Minibinder design against a Streptomyces amidohydrolase-related protein

The binder covers a strand of the target, the loop that follows it and the neighboring helices, a surface of exposed backbone, hydrophobic side chains and scattered charges. The target is an amidohydrolase-related domain-containing protein from an unclassified Streptomyces. All structures here are models, and the effects on binding are estimates that no experiment has tested.

Target sequence: MGQEHGSPVDEDRSLRQRGGGQELDRRGTVMYLHPAGEGVASPQITDHHLTWMVGAPVEDTVVAAQLITRGFVTRYPHVRILNSHFGGALPMLLERWDNLAHFEAPEAPLLPSQAARRMWYDTVAHSSQTALRAAVQAVGADRLVLGSDFPYQGGEHYLDTVAYIERAGLDAEDTQGILAGNAEALLGLA

Starting binder, 66 residues: MDDDPNSAVIPLDEDLPEVLDKIVEKIKEFKDNLKTDTTVILILPDDPPPVKIFASLDDFMKFVDS

In silico complex, binder last:
Amino acid sequence: MGQEHGSPVDEDRSLRQRGGGQELDRRGTVMYLHPAGEGVASPQITDHHLTWMVGAPVEDTVVAAQLITRGFVTRYPHVRILNSHFGGALPMLLERWDNLAHFEAPEAPLLPSQAARRMWYDTVAHSSQTALRAAVQAVGADRLVLGSDFPYQGGEHYLDTVAYIERAGLDAEDTQGILAGNAEALLGLA
Amino acid sequence: MDDDPNSAVIPLDEDLPEVLDKIVEKIKEFKDNLKTDTTVILILPDDPPPVKIFASLDDFMKFVDS
Repeated sequence: MGQEHGSPVDEDRSLRQRGGGQELDRRGTVMYLHPAGEGVASPQITDHHLTWMVGAPVEDTVVAAQLITRGFVTRYPHVRILNSHFGGALPMLLERWDNLAHFEAPEAPLLPSQAARRMWYDTVAHSSQTALRAAVQAVGADRLVLGSDFPYQGGEHYLDTVAYIERAGLDAEDTQGILAGNAEALLGLA
Repeated sequence: MDDDPNSAVIPLDEDLPEVLDKIVEKIKEFKDNLKTDTTVILILPDDPPPVKIFASLDDFMKFVDS
């Protein structure tokens, strides 16, 4: 990366209107990725009413893989990327991606596991201990941020979202990180 | 405000519940009217910090590549 001598201080108004990736990176932007449920346009999902059971986590998986393989994580290292739902199937697939990256993503500058550990993941998983454990092992507890699908989930489901983190048997630092501290780091408040 | 049909900017200058309602309403509008996939939501660090929402990854990619 070439650092030009001195940042331009020119007041060119057209440059202030640009919102491209370099400006997002300079600003330390938080980028949150949420599925729409179309399941990457698969009739096997939409024609069989699998939008939320399968389609949403498939979209989570695909978008995380695209950000990794297209080099977004290294090209914009100050953009803080938050993936929904632990990144979908990412925790289950990450080692597979590492082993295949030289075939399918030879241009990617990082192993998928390295890139994944630079991103953030919310904990919305219908209180699945299996998903939480896989995510902690795959990307680390410090990359997990308490999430709620409010307003899509409310009331008793929200209380379960907090409670299943508390009862997961993680140490106190990891638990407090997931419930509060990691979000402060994600938002640049820490 | 002239809407870009593939994105929207929502100011965070109101109470949190009201801002969330606006975000959800815009996401539903995208889903009803556009070819959508993963919604991309940017929390911009301006003062006040706006949220910029894209209907799809492809729409976001066009923005970052421009």

Binder residues 39, 41 and 43 initially pair through their backbones with target His34, Tyr32 and Val30, while the binder's second helix lies against target Leu24, Val63 and Phe72. Each variant is compared with the baseline, the best design so far. Mutations are always in the binder, and the residues they contact belong to the target.

1. V40F, L57H and F63N replace binder residues that pack on Met31 and Leu33, rest on Val63 and Gln66, and graze Leu24, respectively. Predicted affinity decreases sharply. No reliable pose emerges; crowding at 40 or added polarity in the helix could be responsible.

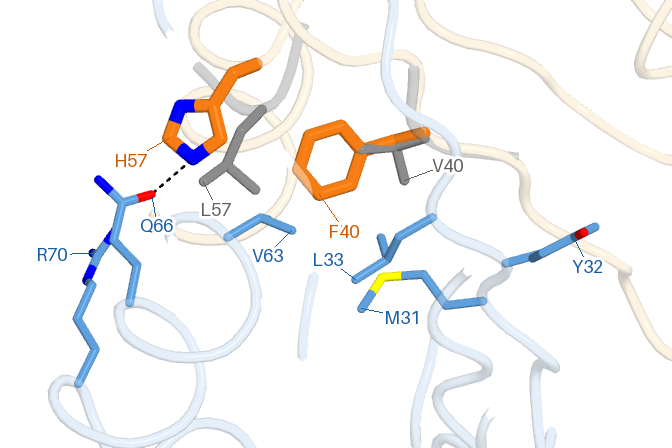
V40F and L57H near target Met31, Leu33, Val63 and Gln66, with old side chains gray, new ones orange and target residues blue. In every panel, a dashed line is a polar contact in that particular model; a bond that most other predictions lack is treated as absent in the text.

2. D37K, I43T and F63L alter binder Asp37, which brushes Ala36 and Glu59, Ile43, which pairs with and packs on Val30, and Phe63, which grazes Gly20 and Leu24. The set is predicted to be very damaging. The binder cannot be placed with confidence, leaving the cause unresolved.

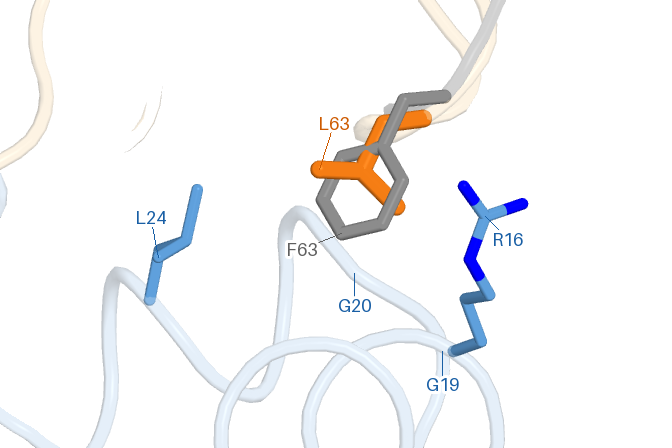
F63L near target Gly20 and Leu24.

3. T39I and S66V replace binder Thr39, paired with His34, and Ser66, which has no stable contact. They are expected to enhance affinity and enter the baseline. Ile39 keeps the pairing and adds packing on Ala36, while Val66 reaches Tyr76. Either could help by burying nonpolar surface.

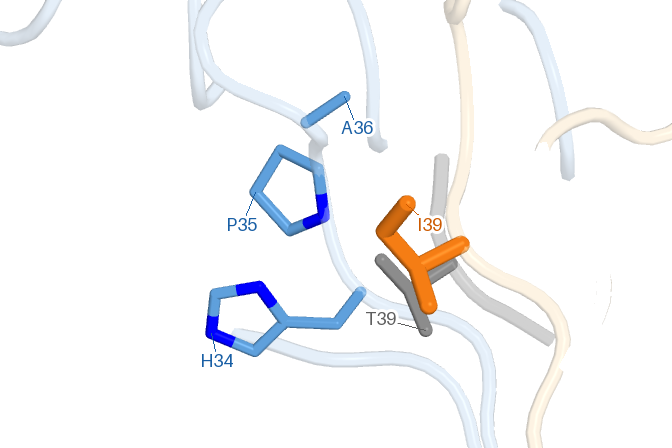
T39I beside target His34, Pro35 and Ala36.

4. V51I, M61F and V64A change binder Val51, away from the interface, Met61, on Arg70 and Phe72, and Val64, on Gly21. Predicted affinity increases, and all three are carried forward. Phe61 also covers Gln66 and Leu67, Ala64 hydrogen-bonds to Tyr76 through its backbone, and Ile51 still makes no steady contact. A broad ring beside a small residue may seat the helix better.

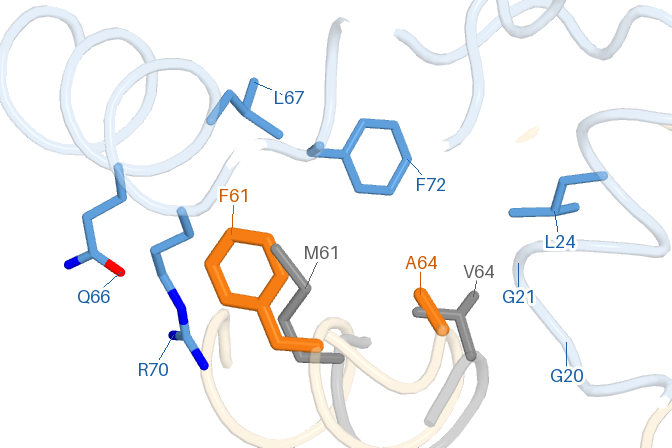
M61F and V64A among target Gly21, Gln66, Leu67, Arg70 and Phe72.

5. E25D, T36I and P45N affect binder Glu25, with no lasting contact, Thr36, hydrogen-bonded to Glu38, and Pro45, packed on Arg27. The variant is predicted to be harmful. Asn45 bonds to the Arg27 backbone, but Ile36 only packs on Ala36 and Glu38, possibly a poor exchange for the hydroxyl's bond.

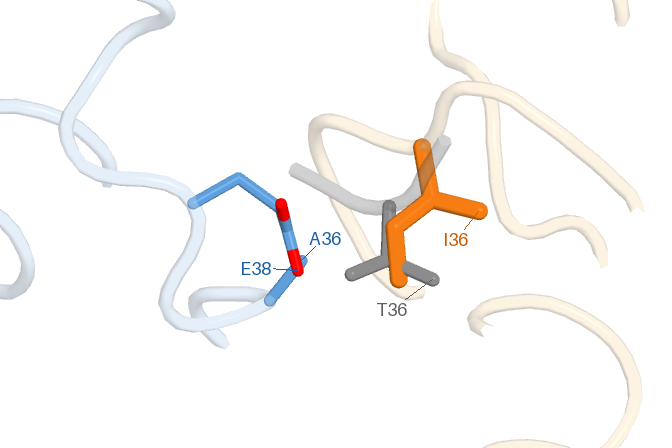
T36I beside target Ala36 and Glu38.

6. I39F and L42V replace binder Ile39, on His34 and Ala36, and Leu42, on Leu24, Thr29 and Met31. These mutations are expected to reduce affinity. Phe39 moves to Glu38 and loses the backbone pairing with His34, while Val42 lies on Met31 and Leu33, suggesting a disturbed strand.

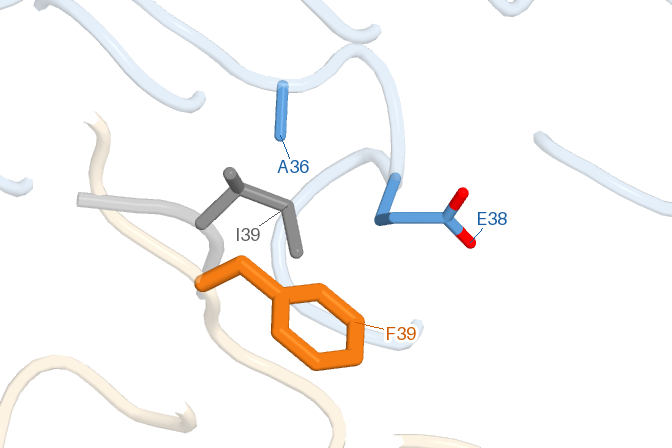
I39F near target Ala36 and Glu38, with the old binder overlaid on the new pose.

7. K31R, I41L and I43L involve binder Lys31, bonded to Ala36 and Glu38, and the isoleucines paired with Tyr32 and Val30. Predicted affinity decreases. The bonds persist, and only the packing of residue 43 on Val30 disappears. Leucine's weaker preference for strands may also contribute.

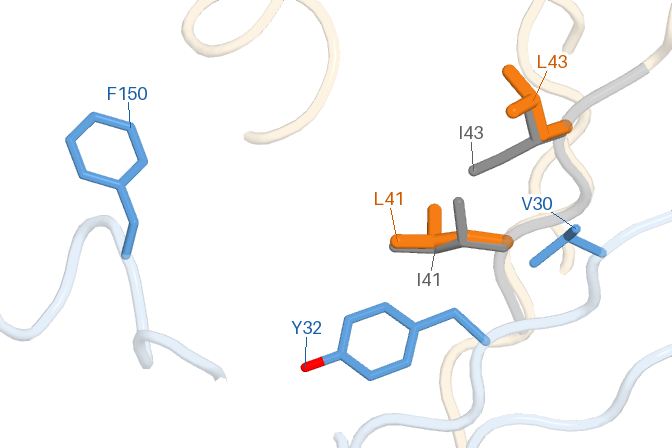
I41L and I43L beside target Val30 and Tyr32.

8. L42I and P45N change binder Leu42, on Leu24, Thr29 and Met31, and Pro45, on Arg27. The pair is predicted to be tolerated, with no clear gain, so the baseline stands. The pose shifts: Ile42 packs on Met31 and Leu33, and Asn45 pairs with Val30, which proline, lacking a backbone NH, cannot fully do. These gains may offset lost bonds to Ala36 and Glu38.

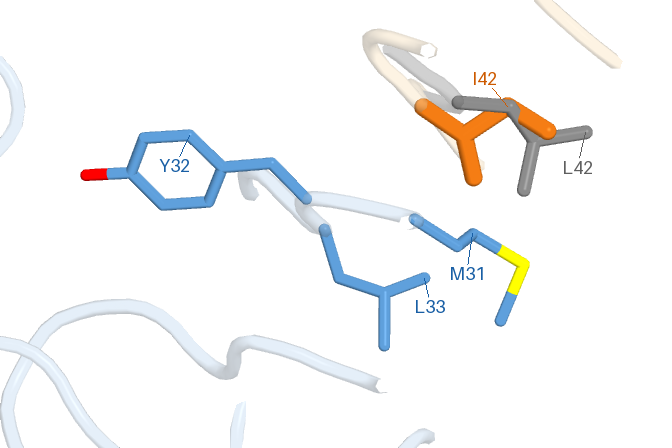
L42I near target Met31, Tyr32 and Leu33, with the old binder overlaid on the new pose.

9. D37V and F60L replace binder Asp37, lightly touching Ala36, Glu38 and Glu59, and Phe60, packed on Leu24, Met31 and Phe72. A large decrease in affinity is predicted. Val37 rests on Ala36, but Leu60 hardly reaches Met31, so an underfilled hydrophobic pocket is the likelier cause.

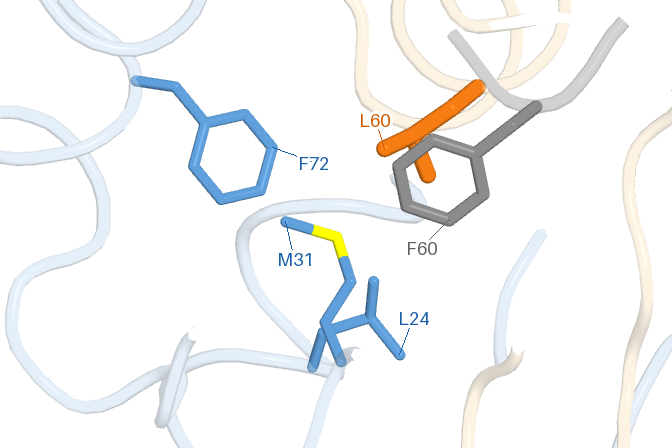
F60L among target Leu24, Met31 and Phe72.

10. I39V, F63W and V66S alter binder Ile39, on His34 and Ala36, Phe63, now on Gly20 and Leu24, and Val66, on Phe72 and Tyr76. Together they are expected to reduce affinity greatly. Val39 stops packing on His34, Trp63 lacks the backbone bond to Gly20, and Ser66 leaves the aromatic pair for Gly19. The losses probably add up.

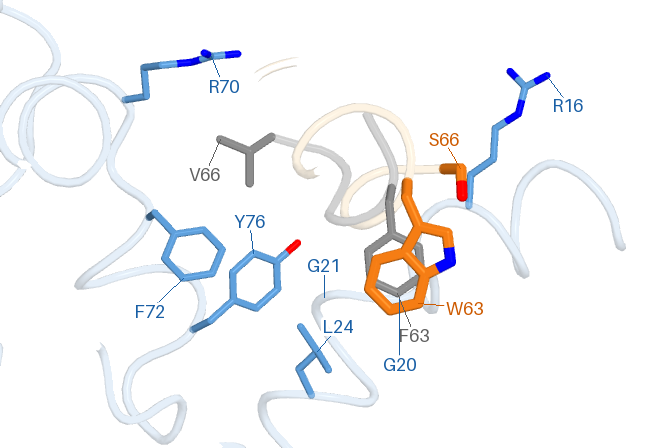
F63W and V66S near target Gly20, Leu24, Phe72 and Tyr76.

11. K31Y and D37F replace binder Lys31, salt-bridged to Glu38 and bonded to Ala36, and the lightly engaged Asp37. The result is predicted to be highly damaging. Tyr31 bonds to the Pro35 backbone and Phe37 packs on Val40, Glu59 and Val62, but both polar links to Glu38 vanish. The rings may displace the binder's loop.

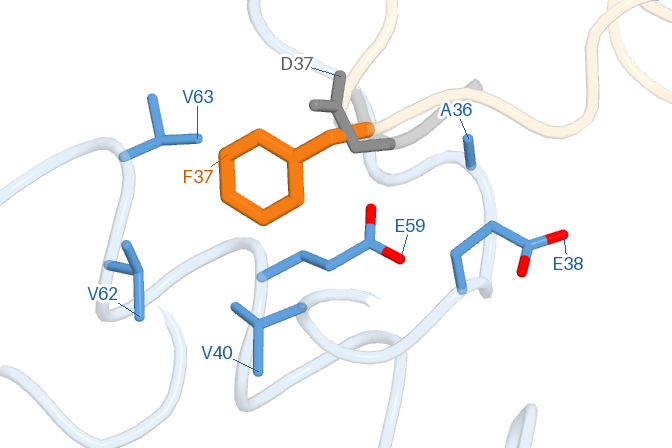
D37F near target Val40, Glu59 and Val62.

12. K31V, D37E and L42P change those same two binder positions plus Leu42, on Leu24, Thr29 and Met31. Predicted affinity decreases steeply, and no dependable pose is found. Proline plausibly breaks the strand, although valine also removes the charge that met Glu38.

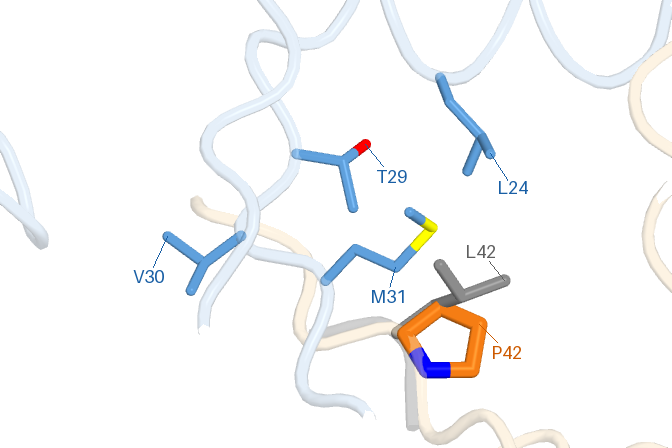
L42P near target Leu24, Thr29 and Met31.

13. I43P and A64V affect binder Ile43, paired with Val30, and Ala64, whose backbone bonds to Tyr76. They are predicted to be very harmful. Pro43 packs on Thr29 and Val64 on Gly21 and Phe72, with both bonds gone. Proline's missing NH likely interrupts the shared sheet.

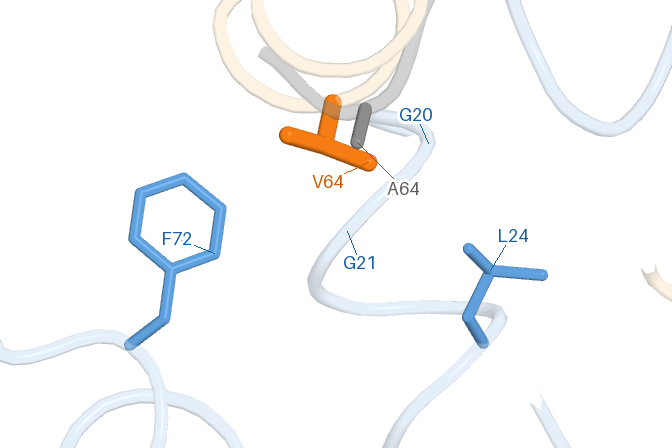
A64V near target Gly21 and Phe72.

14. F61Q and D65S replace binder Phe61, spread over Gln66, Leu67, Arg70 and Phe72, and Asp65, salt-bridged to Arg75. Affinity is expected to drop substantially. Gln61 only skims Arg70 and Phe72, and Ser65 has no steady partner, so both packing and charge pairing may be missed.

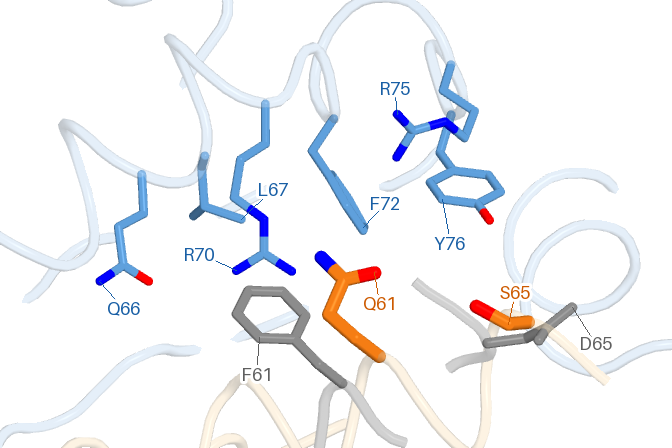
F61Q and D65S near target Leu67, Arg70, Phe72 and Arg75.

15. M1Y and V66D change binder Met1, which has no regular contact, and Val66, on Phe72 and Tyr76. Predicted affinity decreases. Tyr1 hydrogen-bonds to Asp12 and Arg16, but Asp66 merely brushes Gly19. As with serine, a polar residue seems unsuited to the aromatic patch.

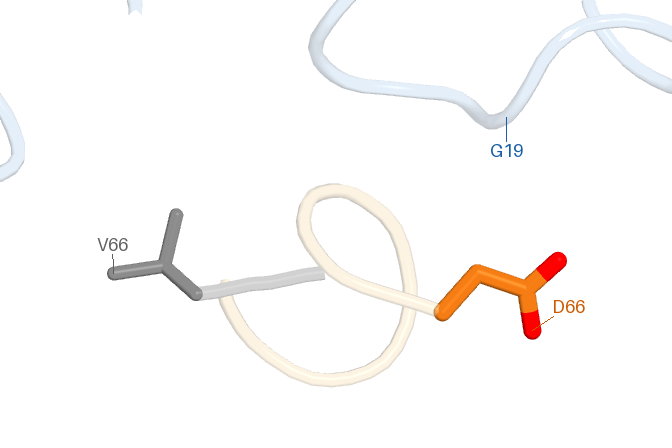
V66D near target Gly19, with the old binder overlaid on the new pose.

16. I41L, F60Y and A64R alter binder Ile41, paired with Tyr32, Phe60, on Leu24, Met31 and Phe72, and Ala64, bonded to Tyr76. The combination is predicted to be severely damaging. The pose is uncertain, but a buried hydroxyl or a bulky charge could obstruct the helix.

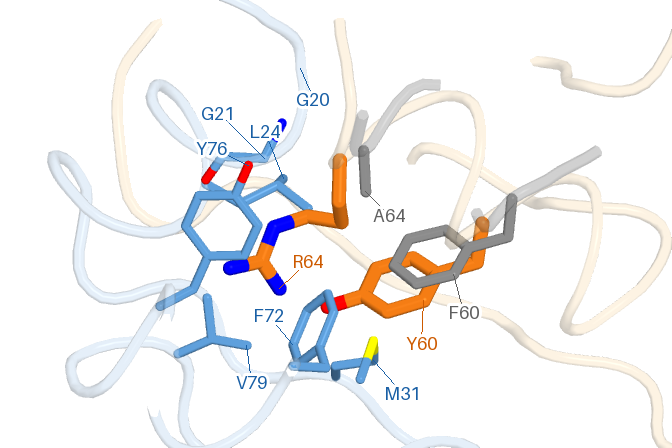
F60Y and A64R near target Gly21, Leu24, Met31 and Phe72, overlaid on the baseline pose.

17. D37V, L42I and P45N replace binder Asp37, grazing Ala36, Glu38 and Glu59, Leu42, on Leu24, Thr29 and Met31, and Pro45, on Arg27. The variant is predicted to be advantageous and becomes the baseline. The strand slips by one residue, pairing Ile42 with Tyr32. Val37 packs on Ala36, and Asn45 bonds to the backbones of Gly28 and Val30. Only D37V separates this from variant 8, so it helps in this background, perhaps by removing a charge near two target glutamates.

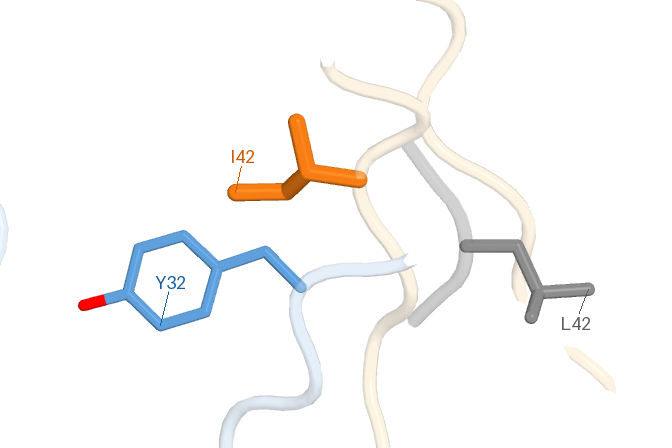
L42I beside target Tyr32, with the old binder overlaid on the new pose.

Variant 17 is the best overall, with a confidently modeled interface and much higher predicted affinity than the start. It carries D37V, T39I, L42I, P45N, V51I, M61F, V64A and S66V.

Final binder: MDDDPNSAVIPLDEDLPEVLDKIVEKIKEFKDNLKTVTIVIIILNDDPPPIKIFASLDDFFKFADV

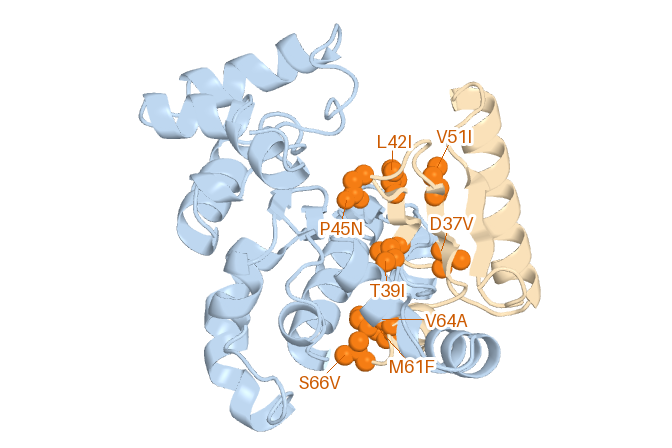
The final complex, with the target pale blue, the binder pale orange and side chains changed from the start as orange spheres.

The predictions favor a binder that extends the target's sheet. In the final register, binder Val40, Ile42 and Leu44 pair with target His34, Tyr32 and Val30, while binder Ile39, Ile41 and Ile43 pack on target Val63, Met31, Leu33 and Thr29. This stretch appears to suit aliphatic, mostly beta-branched side chains, flanked by valine at 37 and a hydrogen-bonding asparagine at 45.

On the binder's helix and tail, the models favor phenylalanine at 60, 61 and 63, a small residue at 64 and a hydrophobic one at 66, together covering target Leu24, Leu67, Phe72 and Tyr76. Binder Asp58 and Asp65 meet target Arg70 and Arg75 at the rim. The predictions argue against proline or aromatic rings in the pairing strand, a smaller side chain at 60, and polar residues at 60, 61 or 66, though these preferences come from mutations made in combination.